# Designing a minibinder for bacterial FabZ

The surface this binder covers on bacterial 3-hydroxyacyl-[acyl-carrier-protein] dehydratase FabZ is formed mainly by two loops, one rich in methionine and proline, the other carrying neighbouring positive and negative charges. All structures and effects on binding here come from computational prediction, not measurement.

Target sequence: MVAKEFIVDPDTIDFDNVLADIDEIRKYNPQRFEMEQLTAIVYEDPVKVACVGYKDLTQDEFWVRGHMPGMPLMPGVVMLEAVAQVCCYCSHKYKLLGESMVGFGGLEDVRFRDPVLPGSRLVVMCELLKVRKPRLIVCRFQGIVGRNIVVEGILKGIPIPVDYLKTLQTAAPAS

Starting 65-residue binder: GWVYEYPLGDNFVVRFEEQPDGRWRVRMIRRATGEVVMSFEASEEAAENLMLWIDPNSRRVRVRS

Modelled complex:
């Protein structure tokens, strides 16, 4: 198998140089509680529009007891959620779709190459390939453990306006 | 008892070993080093479900001689 080129060589990343902790990430990403799939952002290249974050996985992740009993492995769709959260952070912070957050518009060429265990650090890298304002971003992504690509592919993002989310959050509660 | 091994991703295998009491020992093994990264015992049903999840074409019909 031919080794794939990393979006950013993981050995060059200083994981102690935290560019955004969870409080900063929350300014750009709406996910909370069990859906928060990022520990920190540790690399940003505003010229290439590339971002790297990571999640330190523990034995307390919501999927550990049920996926799969006795053999806890990170669900592939949760890996993709972590990818989406890096892409959303990057897009929102750099206003790639204006003030909109990024919703899932599509995925292409997704390959799951290796399982991910509790106790691992999942490193997620996103790199902007294309912007078609105001409707679409296209990002290349890689998920990495150590030096192994565990998932990779293309994410297409569509805008979700921030005002729409505020409208949903302030709606009158049902009785 | 029976022993089955299935690849899991690029770097692991999962080994299922039938025990005398009808339970299964399940081990996830790092291919390059032989390190056992997980080990547990499972009921026959749980082991069969894991086999199918790892390899959807691993439908088993139990055959005894």
């Amino acid at each position: 198998m031919v080794a794939k080129e990393f979006i950013v060589d993981p050995d060059t990343i200083d994981f102690d140089n935290v560019l955004a902790d969870i409080d900063e990430i929350r300014k750009y990403n709406p996910q909370r509680f069990e859906m928060e799939q990022l520990t920190a952002i540790v690399y940003e290249d505003p010229v290439k529009v590339a971002c790297v974050g990571y999640k330190d996985l523990t034995q307390d992740e919501f999927w550990v007891r049920g996926h799969m009993p006795g053999m806890p492995l990170m669900p592939g769709v949760v890996m993709l959620e972590a990818v989406a959260q890096v892409c959303c952070y990057c897009s929102h912070k750099y206003k790639l779709l204006g003030e909109s957050m990024v919703g899932f518009g599509g995925l292409e060429d997704v390959r799951f190459r290796d399982p991910v265990l509790p106790g691992s650090r999942l490193v997620v890298m996103c790199e902007l390939l294309k912007v078609r304002k105001p409707r679409l971003i296209v990002c290349r992504f890689q998920g990495i453990v150590g030096r192994n690509i565990v998932v990779e592919g293309i994410l297409k993002g569509i805008p979700i306006p921030v005002d729409y989310l505020k409208t949903l959050q302030t709606a009158a509660p049902a009785s | 008892g029976w022993v089955y091994e299935y690849p899991l991703g690029d770097n692991f295998v999962v080994r299922f070993e039938e025990q005398p009491d009808g339970r299964w020992r399940v081990r996830m093994i790092r291919r390059a080093t032989g390190e056992v990264v997980m080990s547990f015992e499972a009921s026959e049903e749980a082991a069969e479900n894991l086999m199918l999840w790892i390899d959807p074409n691993s439908r088993r019909v139990r055959v005894r001689s």

The target loops span H67 to L73 and R113 to P118. The binder meets them with its strands, a loop and a helix. Every substitution is made in the binder and compared with the current lead, initially the starting design.

## Round 1: N11->D

What happens when N11->D puts an acid in the binder's loop? It is predicted to be very harmful. N11 hydrogen-bonds to target D114 through both backbone and side chain, whereas the variant cannot be placed reliably on the target. Repulsion between the two aspartates is a likely cause.

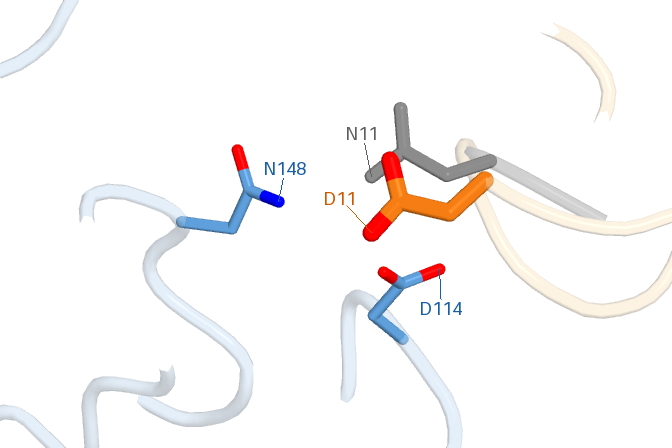
N11->D is overlaid on the earlier pose near D114 and N148, with the old side chain gray, the new orange and target residues blue. Only one of the repeated predictions is pictured each time, with dashes for its possible hydrogen bonds; the text goes by what most predictions agree on, which may be fewer bonds.

## Round 2: D10->E + N11->R + L50->N

How does D10->E + N11->R + L50->N fare? The variant is predicted to bind worse. In the loop, E10 and R11 form salt bridges with target R113 and D114 respectively, and R11 hydrogen-bonds to target N148. On the helix, N50 only grazes target M68, where leucine sat snugly. The new charge pairs bring no net gain, and no single substitution can be blamed.

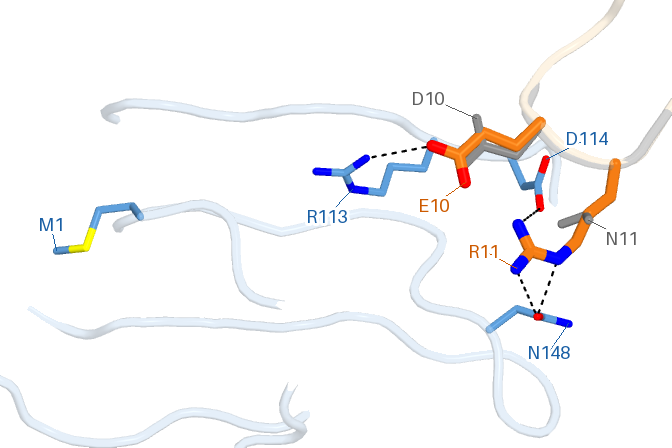
N11->R and D10->E are shown with target R113, D114 and N148.

## Round 3: D10->E + F40->N + A42->I

What about D10->E + F40->N + A42->I? This combination is expected to enhance affinity and becomes the current lead. The longer E10 keeps its backbone hydrogen bonds and adds a salt bridge to target R113. On the fourth strand, N40 trades phenylalanine's contact with target G70 and M71 for a hydrogen bond to the G70 backbone, while I42 reaches G70 as alanine did not. Glycine leaves its backbone accessible, which may suit both. The three share the credit.

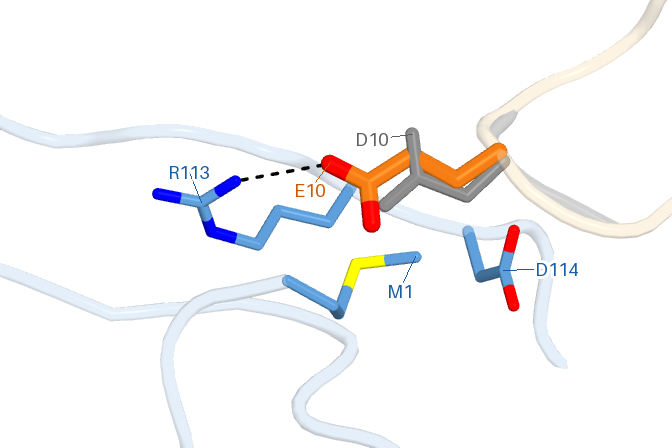
D10->E is shown beside target R113 and D114.

## Round 4: E10->Q + L50->I + W53->R

Where does E10->Q + L50->I + W53->R take the design? It is expected to reduce affinity. Neutral Q10 loses the salt bridge to target R113. On the helix, I50 keeps leucine's partners, but R53 largely gives up tryptophan's broad contact with target H67, M68, M71 and L73. Either loss could be responsible.

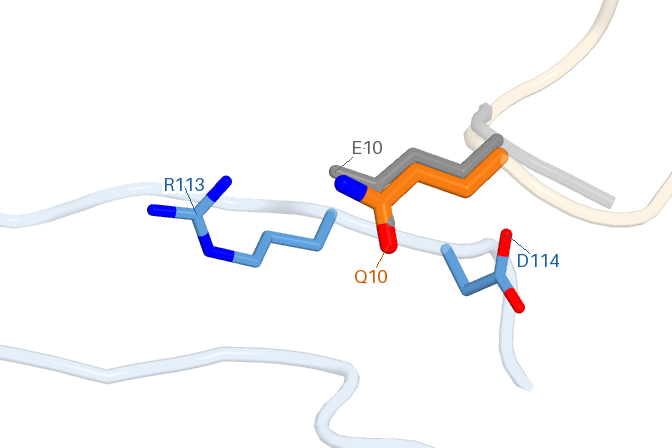
E10->Q is shown beside target R113 and D114.

## Round 5: I54->A

What does shortening a helix side chain with I54->A do? The model predicts worse binding. I54 rests against target M71, which alanine does not reach, and binder V14 and M28 lose touch with it too. Isoleucine may help organize a hydrophobic cradle for this methionine.

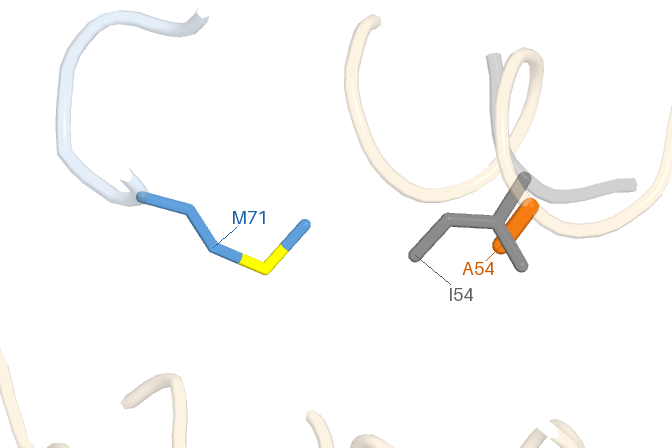
I54->A is shown with target M71.

## Round 6: L50->N

And L50->N on its own? It is predicted to be harmless, with no clear gain, so the current lead stays. Leucine touches target M68 and M71; asparagine keeps M71 and hydrogen-bonds to the backbone of target P69, perhaps offsetting the loss. This hints that N11->R was the problem in round 2, although the surrounding sequence differed.

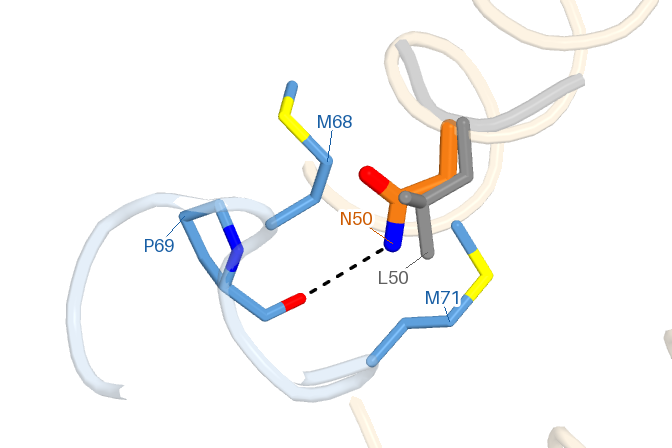
L50->N is shown with target M68, P69 and M71.

## Round 7: L8->K + G9->L + E10->Y

How does the first strand and loop respond to L8->K + G9->L + E10->Y? The variant is predicted to bind far worse. K8 loses leucine's contact with target P115, and L9 merely brushes target M71. Y10 lies against target R113, D114 and P115 but has neither the salt bridge nor the backbone hydrogen bonds of E10. Replacing flexible glycine may also reshape the loop.

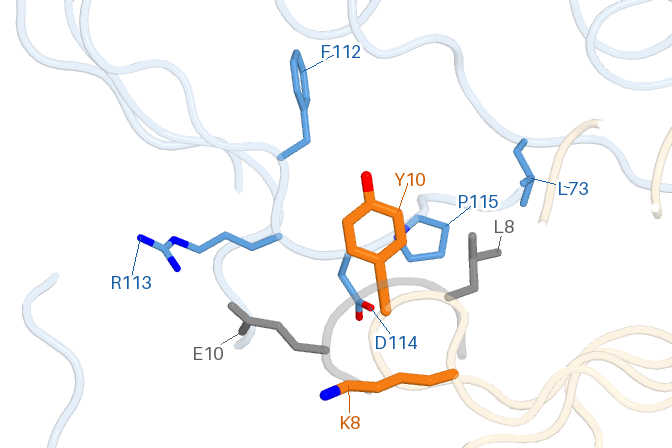
E10->Y and L8->K are shown with target L73, R113, D114 and P115.

## Round 8: L8->S + V37->T + I42->L

What follows from the strand substitutions L8->S + V37->T + I42->L? Together they are predicted to be harmful. L42 still meets target G70, but polar S8 and T37 retain little of the earlier contact with target P115 and L117. Binder M28 also loses target M71 and L73. Thinner hydrophobic coverage is a plausible cause.

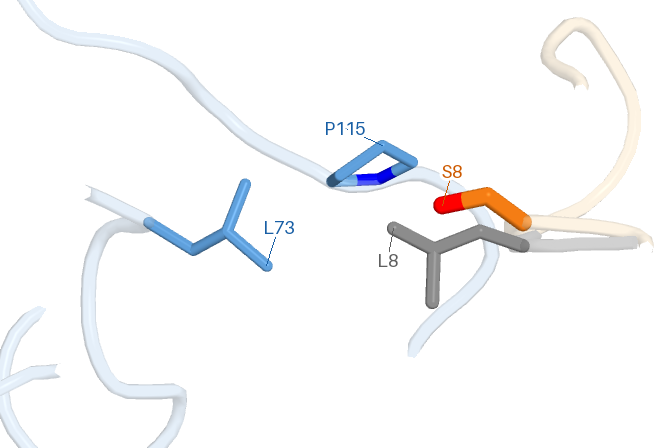
L8->S is shown with target L73 and P115.

## Round 9: I54->P

What does I54->P do in the helix? It is expected to reduce affinity. Like alanine, proline fails to hold target M71, and binder M28 slips away from target M71 and L73. Proline may distort the helix, but both results at this position fit the simple loss of isoleucine's bulk.

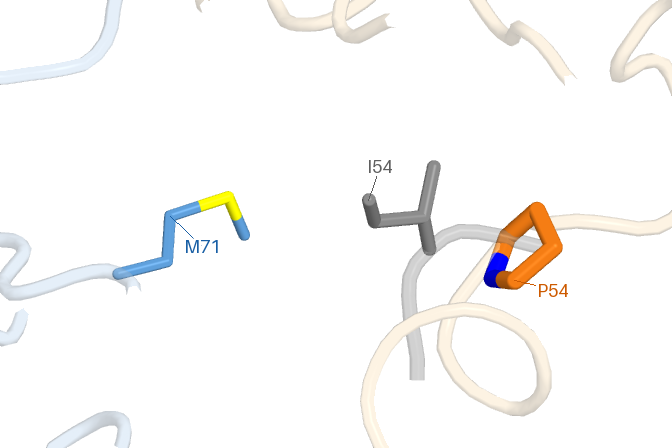
I54->P is shown with target M71.

## Round 10: L50->W

How does a larger helix residue, L50->W, fare? A large drop in affinity is predicted. W50 keeps target M68 and M71 and adds L73, but binder W53 loses M71 and L73, and binder M28 loses M71. The big ring seems to crowd its neighbours, a problem that small asparagine would not pose.

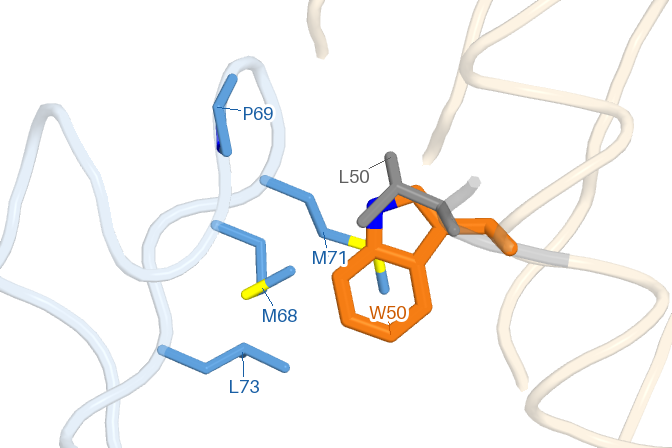
L50->W is shown with target M68, P69, M71 and L73.

## Round 11: N11->P + V14->L + L50->I

What is the effect of N11->P + V14->L + L50->I? Binding is predicted to be much worse, and no dependable complex emerges. Proline lacks both a backbone NH and asparagine's amide, so it could undo the bonding to target D114. However, V14 on the second strand and L50 both touched target M71, and their replacements may contribute.

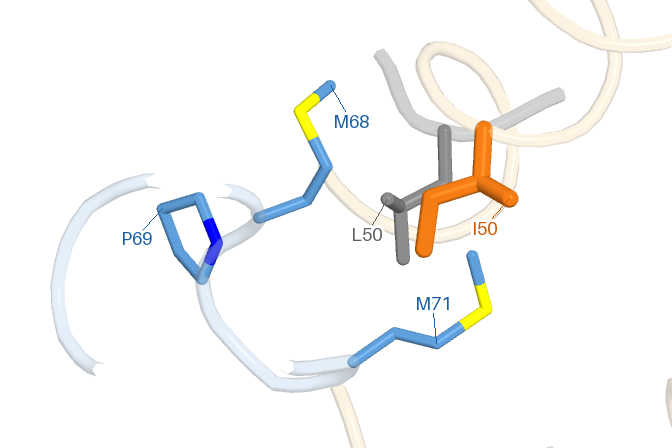
L50->I is shown with target M68, P69 and M71.

## Round 12: V37->A

What comes of trimming the fourth strand with V37->A? Predicted affinity is essentially unchanged, and the current lead keeps valine. Alanine has only faint contact with target L117, but binder M28 and M38 also cover that leucine, which may make valine dispensable.

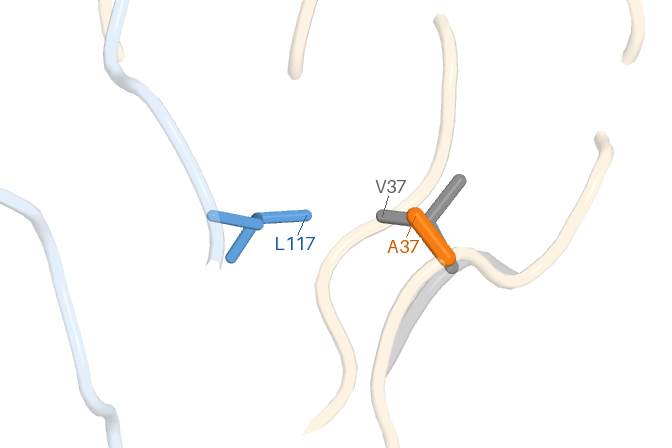
V37->A is shown with target L117.

## Round 13: M28->W + V37->Q + A46->Y

How do three larger side chains, M28->W + V37->Q + A46->Y, behave? They are predicted to be very harmful, leaving the binder's position uncertain. In the current lead, M28 on the third strand spans target M71, L73, P115 and L117, V37 meets L117, and helix residue A46 skims P69. Rigid tryptophan may not fit where flexible methionine does, though it is not tested alone.

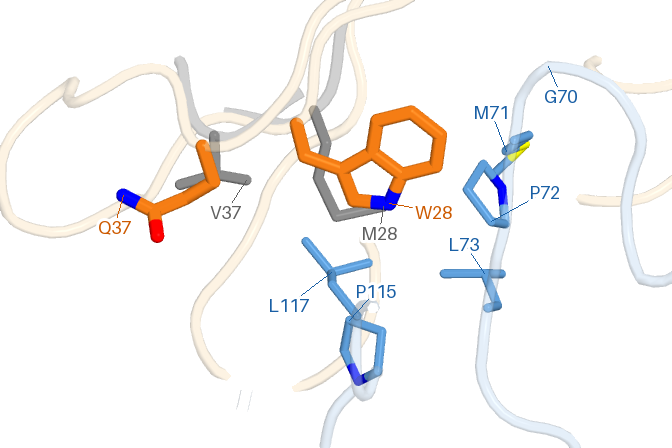
M28->W and V37->Q are shown with target M71, L73, P115 and L117.

## Round 14: N11->H

What does N11->H do to the loop? It is predicted to bind about equally well and is not carried forward. Histidine preserves asparagine's hydrogen bonds to target D114 and adds contact with target N148. A mostly neutral hydrogen-bond donor appears to be what suits this spot.

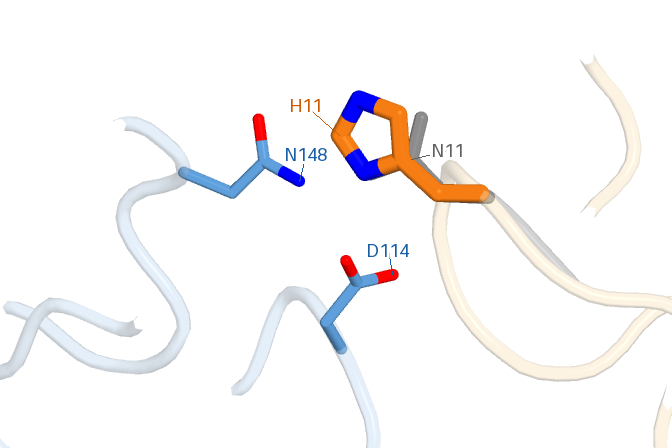
N11->H is shown with target D114 and N148.

## Round 15: F12->E

What happens on the second strand with F12->E? It is expected to reduce affinity sharply. Phenylalanine covers target D114 and P115, while glutamate keeps only P115, and binder M28 loses target M71 and L73. Removing an aromatic face and placing an acid near D114 probably both hurt.

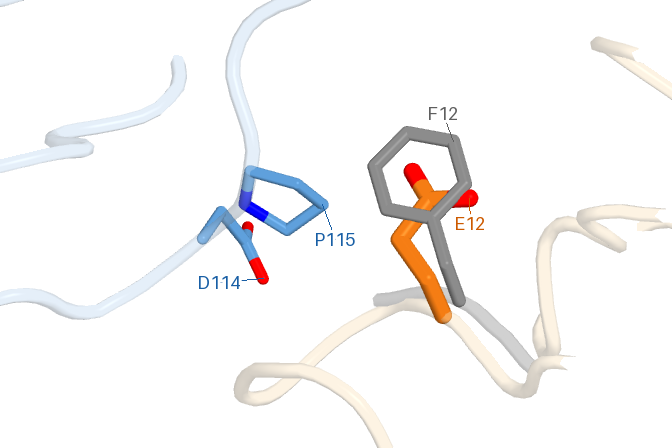
F12->E is shown with target D114 and P115.

## Round 16: V26->Y

What does V26->Y bring to the third strand? It is predicted to be helpful and becomes the current lead. Valine hardly reaches target G70 and M71; tyrosine lies against both and hydrogen-bonds to the G70 backbone. Binder F16 takes up contact with M71 as V14 and W53 release it. Here the ring seems to fill available space.

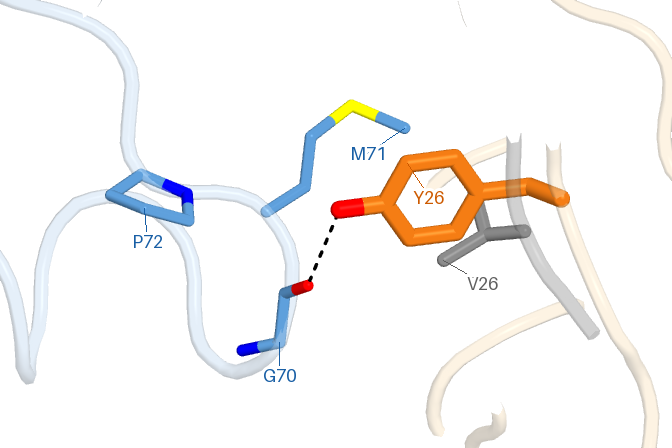
V26->Y is shown with target G70, M71 and P72.

## What FabZ asks of a binder

The best design carries D10->E + V26->Y + F40->N + A42->I. It is predicted to bind far better than the start, with a confidently modelled interface.

Final sequence: GWVYEYPLGENFVVRFEEQPDGRWRYRMIRRATGEVVMSNEISEEAAENLMLWIDPNSRRVRVRS

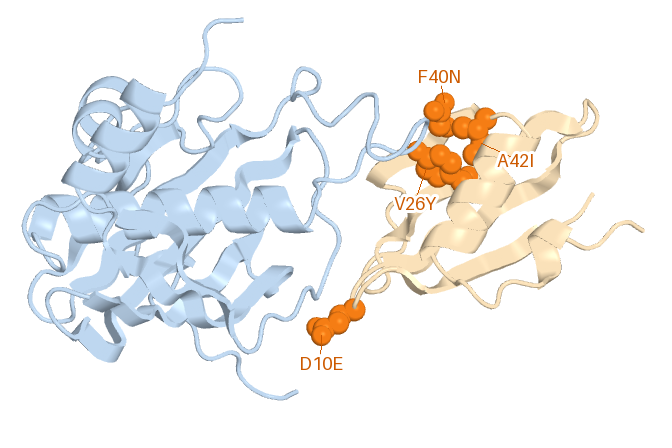
The final complex shows the target in pale blue, the binder in pale orange and the side chains changed from the start as orange spheres.

At target R113 and D114, the predictions favor a binder loop that keeps its backbone hydrogen bonds, with glutamate at position 10 and asparagine or histidine at 11. Beside it, hydrophobic L8 and aromatic F12 cover target P115.

At the other target loop, they favor hydrogen bonds to the G70 backbone from binder Y26 and N40, with I42 alongside; of these, only tyrosine's benefit is shown alone. Binder F16, M28, M38, L50 and W53 supply hydrophobic cover across target M68, M71, L73 and L117. Binder position 37 tolerates alanine, and position 50 asparagine.

The predictions argue against acids at binder positions 11 and 12, tryptophan at 50, and alanine or proline in place of I54. Added bulk appears useful where it fills a gap, and costly where it displaces neighbours already holding the target.